# Side-chain edits in a minibinder against a GNAT family N-acetyltransferase

The chosen site on this Actinomycetota GNAT family N-acetyltransferase posed a mixed chemical problem. Exposed aromatic, aliphatic and proline residues, which offer mainly nonpolar packing, lay beside acidic side chains that are costly to bury without a polar partner. A 66-residue helical binder had to accommodate both.

Target sequence: MNGLAPLPEITVRPQETDDGERLRRLFDRLSPETVYRRFFTLFPAPPPSVLRHLGAVDHCDHEGLVALEGDEIVAVARWDRPGEGGPRAAELSILVEDAWQHRGLGRALMGLLVAEAARRRVTSLSAVILTENRPARRLATSLGPPTSVEMDGPVTHLTFALASS

Starting binder: MKKITEEEIEELKSMDLPEQFERIKELIQEKGFDEDDVYIKKMKFESGGSDKAFERALKVYNRYRR

Predicted starting complex, target first:
Amino acid sequence: MNGLAPLPEITVRPQETDDGERLRRLFDRLSPETVYRRFFTLFPAPPPSVLRHLGAVDHCDHEGLVALEGDEIVAVARWDRPGEGGPRAAELSILVEDAWQHRGLGRALMGLLVAEAARRRVTSLSAVILTENRPARRLATSLGPPTSVEMDGPVTHLTFALASS
Amino acid sequence: MKKITEEEIEELKSMDLPEQFERIKELIQEKGFDEDDVYIKKMKFESGGSDKAFERALKVYNRYRR
């Protein structure tokens, strides 16, 4: 998966285990608001658990797609199994650098990641977002209507059924 | 370490997220407030008295804290 037609300066590829430094540089460029929206932490330094999560890929149960401008990762989408709801469920997460937000990049990465999850026989995706994060909610619901929406105060849990490929 | 009050939480909620980040940083790093106290009480306030909502939100909050 190279090149992203609506954003020709952006290339897309699977995340690799040697992307750790690129991901750290991405994190350093994020606004505090973007960090909070993605990781639910109000301080900018990534805890070790964040770095372990972002760096862990096996291309089976833990998959990431990265969007690059030149040598810099500017967005990453991941799914991780098992998610809530059983062994064919995965949790979706998407992170887009502030300068690249609202340009369709998140939607494009999500579409590619979902297609790969379906090929791997994932039957449902879940997402956890801040309840007040309307752009994230709109992005998630672009997958179609959720099969469940659970609002738990500051966070909302969404689940979507995937069609078989 | 200092504990945040409900009035101080109300003040935080009136700010946009960048302002909240700067204010919380000031409270913890300069004013001696307990970081976990601030986050937990803010989350409890936002959960509107629902124990179920608070517990689920707390699980999400703790996911990336270590």

All structures and effects on binding were computational judgments from a structure prediction model, and none was measured. Each variant was made from, and compared with, the best design so far, called the template. Edited positions and numbered helices always belong to the binder.

At the start, helix 2 lay against target P32, E33, Y36 and L42, and helix 3 touched target L42 and P154. Helix 4 ran from the target's acidic E150 and D152, past F40, to F39 and H53.

## Helix 4 and its neighboring helices

E46->N + A57->M + R65->M was predicted to benefit binding and became the template. In helix 4, A57 had touched only target P154, whereas the longer M57 also reached F40 and V155. M65 packed on target P47, which the arginine had only grazed. In helix 3, residue 46 left target P154 to pack on Y36 and hydrogen-bond to the F40 backbone. The pose shifted, with binder F21 exchanging target E33, Y36 and L42 for P44. Better nonpolar packing plausibly contributed, although no edit was isolated.

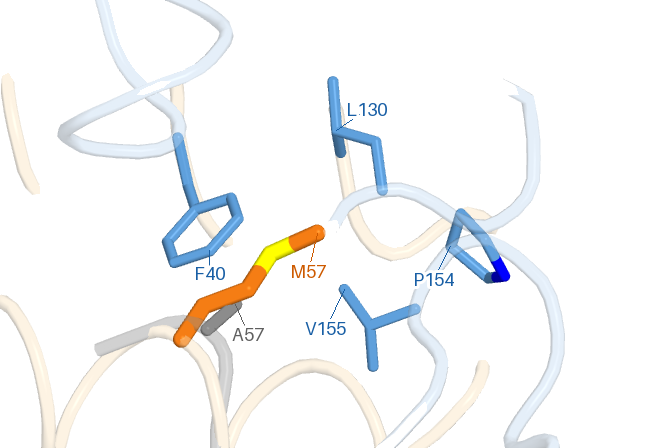
A57->M near target F40, P154 and V155, with the old binder laid onto the new pose; old side chains are gray, new ones orange and target residues blue. Dashes in these pictures mark polar contacts in a single prediction; some don't hold up in repeat predictions, and the text doesn't count them.

Predicted engagement of the target by the L17->I + F21->M variant waned sharply, and it was rejected. In helix 2, L17 had packed on target E33 and L42, and F21 on P32 and P44. Both replacements stayed hydrophobic, yet no reliable pose emerged, and the earlier contacts did not explain why.

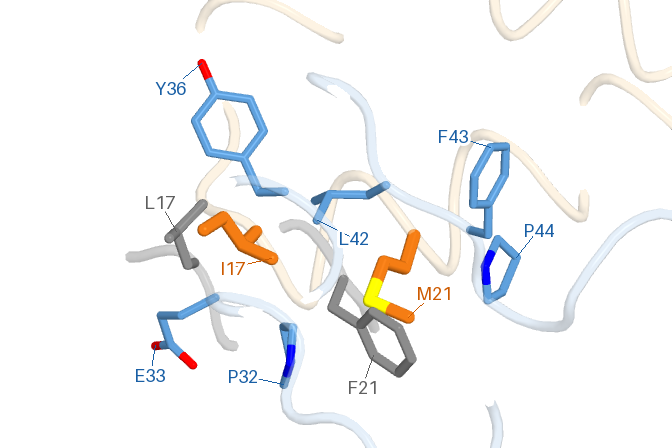
F21->M and L17->I near target P32, E33, Y36, L42 and P44.

After Y61->W + Y64->S, the binder was expected to hold the target far more loosely than the template did. Its placement became uncertain. In helix 4, Y61 had rested on target T41, while Y64 had hydrogen-bonded to target R38 and S93 and packed among F39, V50, H53 and L54. Serine could fill little of that space, and tryptophan added bulk nearby; either may have been costly.

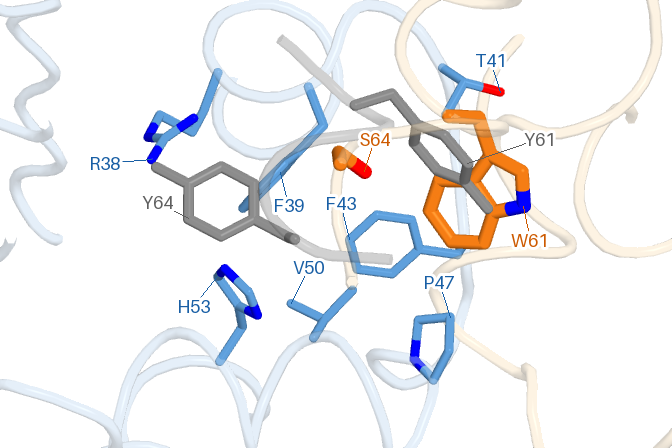
Y64->S and Y61->W laid onto the earlier pose, near target R38, F39, T41, V50 and H53.

L17->V + N46->S + K59->T + R63->Q was likely to be strongly detrimental to binding. The model could not settle on a pose. In helix 4, K59 had formed salt bridges with target E84 and E91, and R63 with E91, so losing both positive charges was a plausible cause. However, the variant also shortened the side chains facing target L42 (residue 17) and Y36 (residue 46).

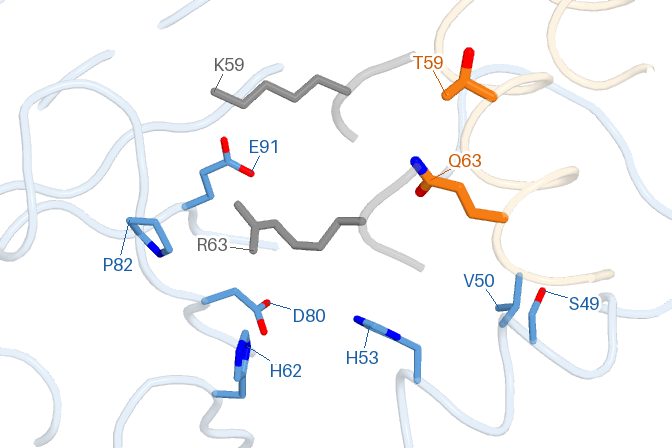
R63->Q and K59->T laid onto the earlier pose, near target H53, D80, P82 and E91.

## The interface rim and the binder's C-terminal end

Modelled engagement fell steeply with P18->L + E35->K + R66->L. No dependable complex was obtained, although all these positions had been peripheral: P18 in helix 2 brushed target P32 and E33, E35 in helix 3 brushed P47, and the terminal R66 brushed R52 and H53. Such light contacts did not account for the result.

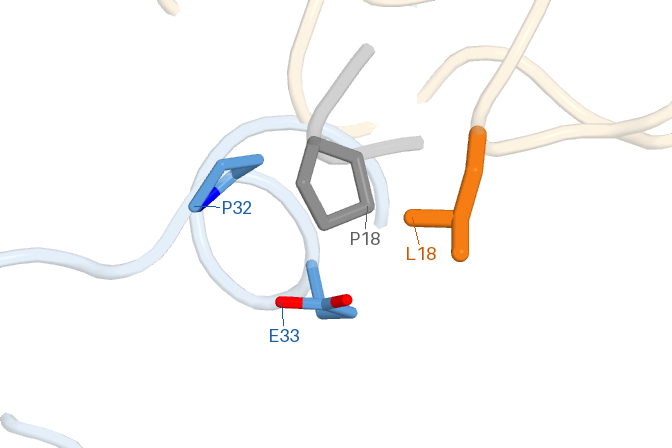
P18->L laid onto the earlier pose, beside target P32 and E33.

With L17->V + E35->S + Y64->H, the predicted hold on the target was much looser. Again the binder lacked a credible placement. Histidine kept a ring at 64 but offered a more polar surface to target F39, V50 and L54. Valine also shortened the reach toward target E33 and L42, so the cause remained ambiguous.

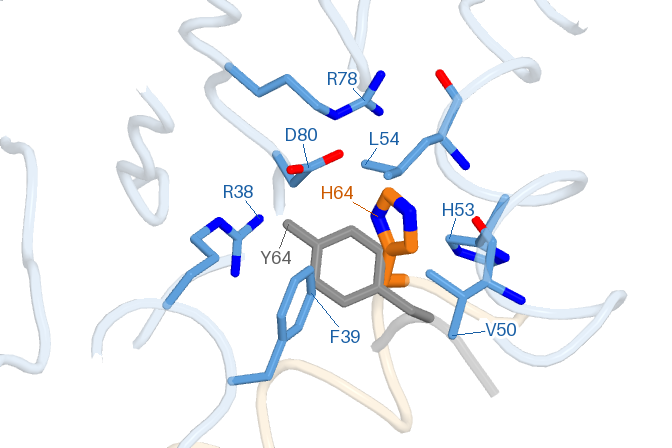
Y64->H laid onto the earlier pose, among target R38, F39, V50, H53 and L54.

E35->D + Y64->M + M65->F was computed to harm binding severely. No trustworthy pose was available to inspect. The edit at 35 was conservative and peripheral. Methionine at 64 kept nonpolar character but gave up the tyrosine's hydrogen bonds, while phenylalanine put a rigid ring where flexible M65 had met target P47. Their effects could not be separated.

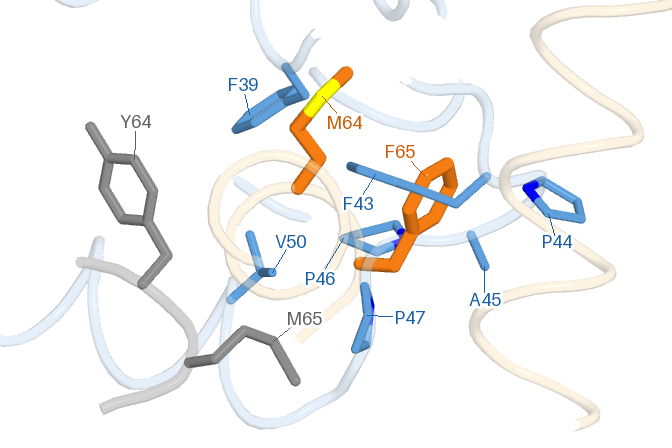
Y64->M and M65->F laid onto the earlier pose, near target F39, F43, P47 and V50.

The P18->L + M43->Y variant showed a large drop in predicted engagement. Its binding mode was unresolved. M43 in helix 3 had packed on target T41, where tyrosine may have been too bulky. P18->L had now appeared twice with this outcome, suggesting that the conformationally restricted proline mattered to helix 2, though it was never changed alone.

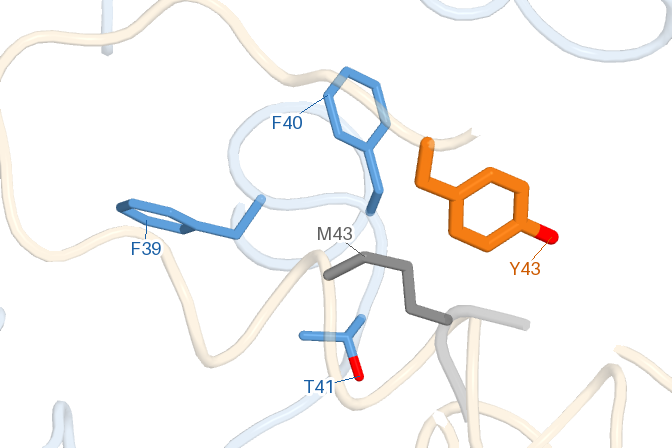
M43->Y laid onto the earlier pose, near target F39, F40 and T41.

## Helix 2 and the acidic patch opposite helix 4

After L17->I + K42->I + K52->R, the binder was predicted to grip the target more tightly, and these edits were carried forward. I17 kept target E33 and exchanged L42 for P32 and Y36. In helix 4, R52 retained the lysine's packing on target D152 and added a salt bridge to E150, consistent with arginine's longer reach. I42 in helix 3 only skimmed target T41. Binder Y39 and M65 gained packing on target T41 and F43, respectively, while N46 lost its hydrogen bond to the target backbone.

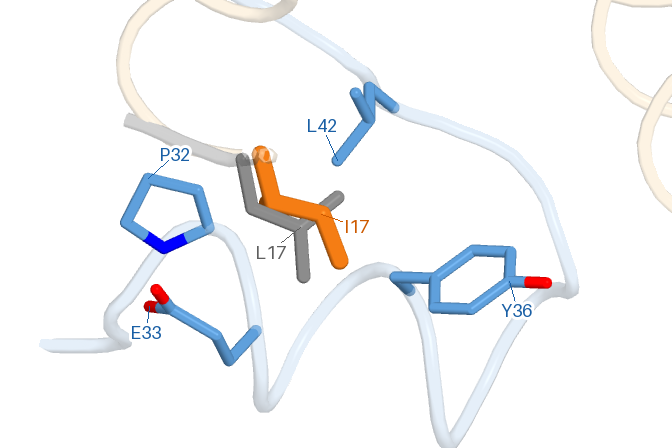
L17->I near target P32, E33, Y36 and L42.

F21->M + S47->N was likely to be strongly beneficial, and the variant became the template. F21 had touched target P32 and P44; M21 kept both and added V35, L42 and F43. Residue 47 in helix 3 remained marginal to target P154, so the contacts pointed to the flexible methionine fitting this uneven nonpolar surface better than a ring. I17 and M21 had scored very poorly together on an earlier template, so their value apparently depended on the surrounding sequence.

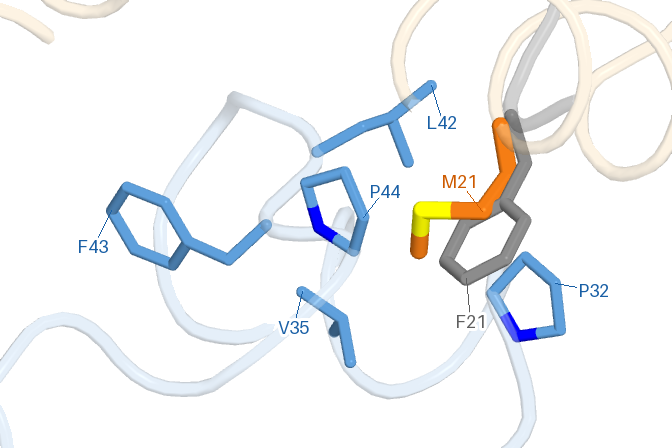
F21->M among target P32, V35, L42, F43 and P44.

Computed engagement declined sharply for N46->D + K59->R + M65->L, and the template was kept. D46 added a hydrogen bond to target Y36, and R59 bridged to E91 as well as E84. L65, however, lost the methionine's packing on target F43 and P47. Binder I17, P18 and M21 also lost target Y36, E33 and V35, respectively. The new polar contacts apparently did not offset the lost packing.

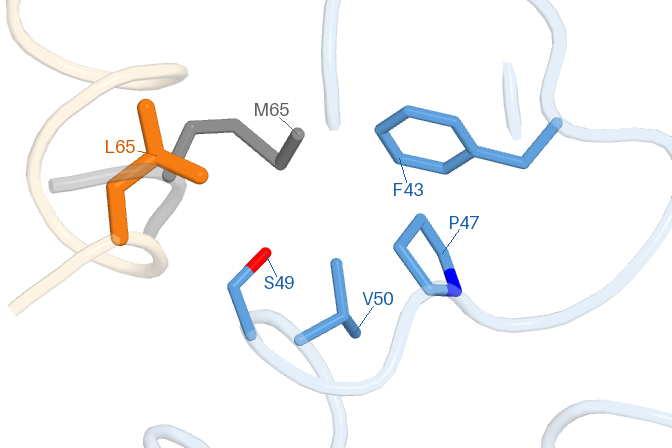
M65->L near target F43, P47, S49 and V50.

Following M21->F + Q29->M + R56->E + M57->Y, the expected hold was far weaker. The model gave no convincing pose. R56 in helix 4 had formed salt bridges with target E84, E150 and D152, which a glutamate would probably repel. The variant also put rings in place of the methionines that fitted target V35 and L42 (residue 21) and F40 and V155 (residue 57). Q29 had been peripheral.

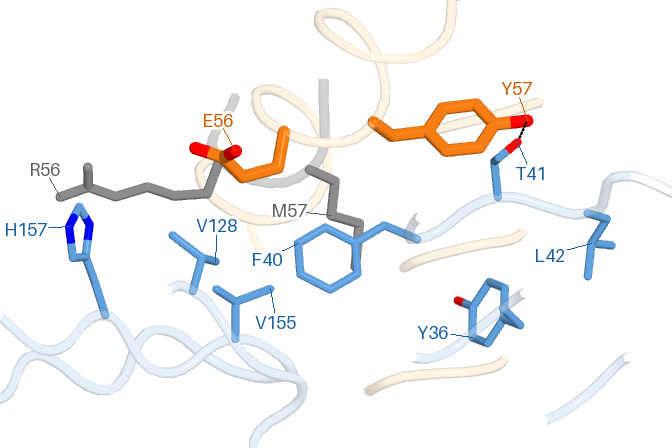
R56->E and M57->Y near target F40, V128, V155 and H157.

Q20->I + K25->E was predicted to be highly detrimental. Local contacts in helix 2 scarcely changed: residue 20 still grazed target L42, and residue 25 still packed on P44. Yet binder I17, P18 and M21 again lost target Y36, E33 and V35. The edits may have altered how the helix sat, for reasons the contacts did not reveal.

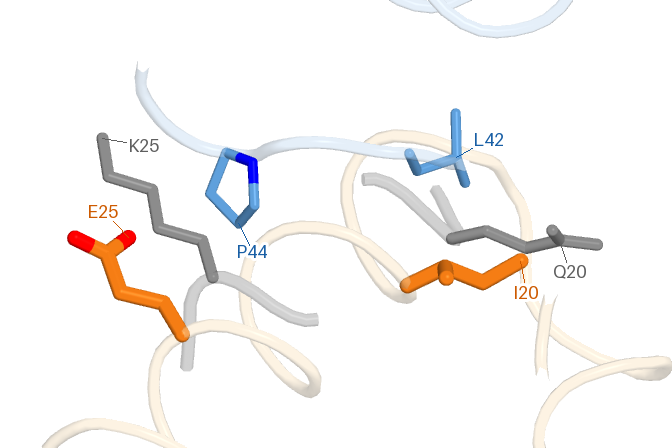
K25->E and Q20->I beside target L42 and P44.

## Helices 2 to 4 around the target's aromatic residues

Predicted engagement intensified with E8->Q + N47->A + Y64->L + R66->Q, which became the template. L64 kept packing on target F39 and H53 but shed the tyrosine's other contacts, including its hydrogen bonds. Meanwhile, binder R63 gained packing on target H53, M65 reached V50, and N46 recovered its bond to the F40 backbone; binder Y39 and Y61 left target T41. Q8 and Q66 made no steady contact, and A47 stayed marginal. Tyrosine was therefore dispensable here, perhaps because a compact leucine let its neighbors settle.

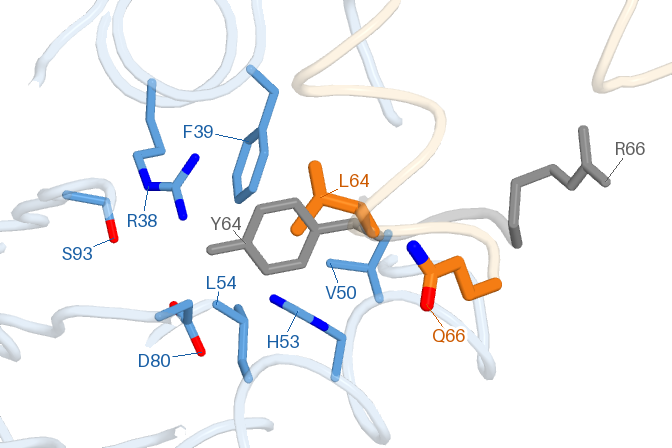
Y64->L and R66->Q near target R38, F39, V50, H53 and L54.

After Y39->F + M43->I, the binder was expected to hold about as tightly as the template, which was retained. In helix 3, the phenylalanine preserved the backbone hydrogen bond to target T41 and the packing on L42, F43 and P44, suggesting that the hydroxyl contributed little. Residue 43 traded target F40 for T41.

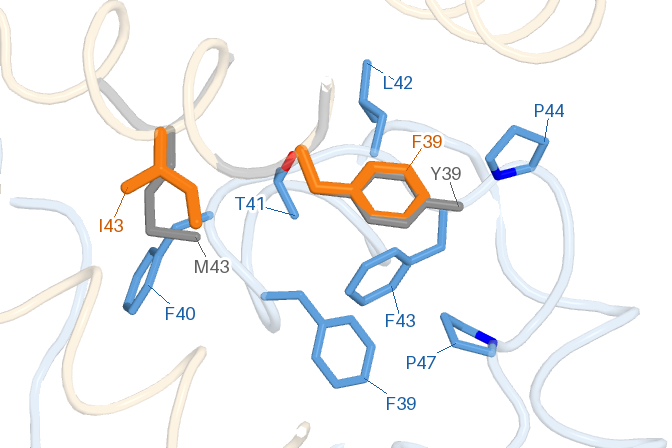
Y39->F and M43->I along target F40, T41, L42, F43 and P44.

I17->M + Y61->F was likely to weaken binding and was not kept. M17 retained target P32, E33 and Y36 but lost L42, while residue 61 moved from target F43 to T41. Binder Y39 gained target P47, but P18 lost E33 and M65 lost F43 and P47. Thinner packing around the target's L42 and F43 was a plausible explanation.

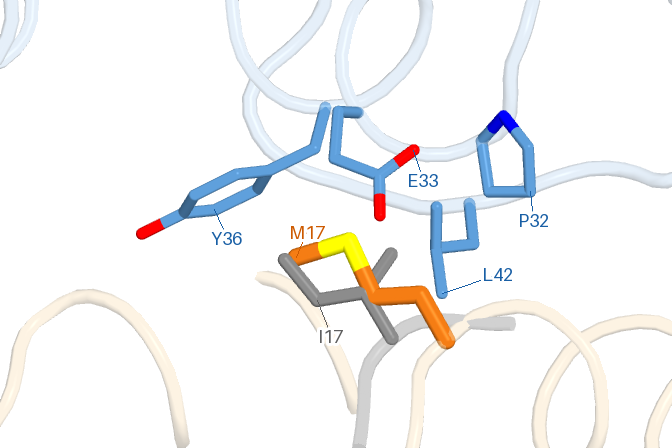
I17->M near target P32, E33, Y36 and L42.

Modelled engagement by the M21->H + I42->Q + L64->I + M65->E variant dropped greatly. H21 kept only target P32 and P44, and E65 exchanged packing on target F43, P47 and V50 for a hydrogen bond to S49. Q42 hydrogen-bonded to target T41 and the L42 backbone, and I64 added target S49 and V50. As polar groups pay to shed water, these gains probably could not replace the buried methionines.

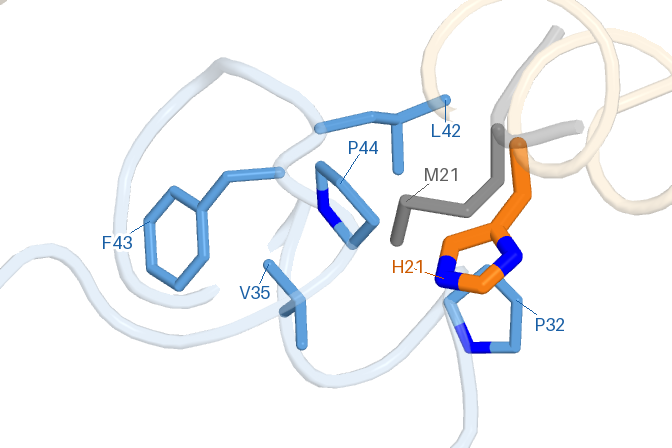
M21->H among target P32, V35, L42, F43 and P44.

With E35->P + S50->N + E55->K, the predicted hold was essentially unchanged, and the template stood. Neither 35 nor 55 contacted the target steadily before or after. In the loop preceding helix 4, S50's hydrogen bond to the target D152 backbone gave way to packing on the same residue, apparently an even exchange.

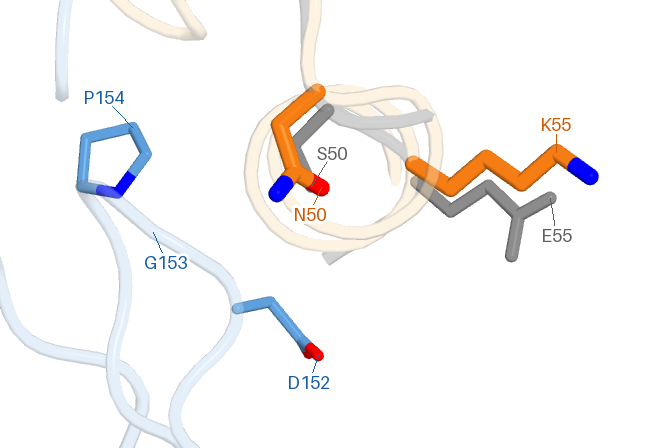
S50->N and E55->K, with target D152, G153 and P154.

## What the target favors

The best design was the template produced by E8->Q + N47->A + Y64->L + R66->Q. It was predicted to bind far better than the starting binder, with a confidently modelled interface.

Final binder: MKKITEEQIEELKSMDIPEQMERIKELIQEKGFDEDDVYIKIMKFNAGGSDRAFERMLKVYNRLMQ

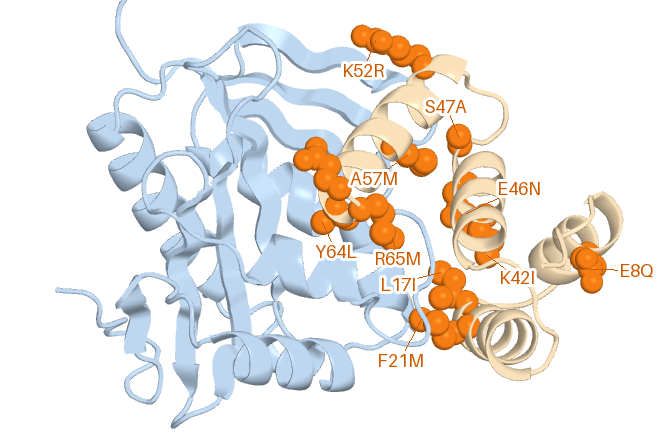
The final complex, with the target pale blue, the binder pale orange and side chains that differ from the start as orange spheres.

The predictions favored nonpolar coverage of the target surface from P32 to P47. Binder I17 and M21 carried the helix 2 contact, supported by P18, I24 and K25. Binder position 39 accepted either tyrosine or phenylalanine against target L42, F43 and P44, and N46 supplied an amide to the F40 backbone. Along helix 4, the favored set was M57 and V60 against target F40, Y61 and M65 against F43, and L64 against F39 and H53.

The target's acidic residues were best matched by positive side chains at binder 52, 56, 59 and 63, with R56 bridging target E84 and E150, K59 bridging E84, and R63 bridging E91.

The predictions argued against removing or reversing those charges, placing polar residues at binder 21, 64 or 65, replacing P18 with leucine, and making Q20->I + K25->E. Extra hydrogen bonds did not rescue variants that lost packing. Because every variant combined edits, these preferences remained inferences tied to the sequences in which they were tested.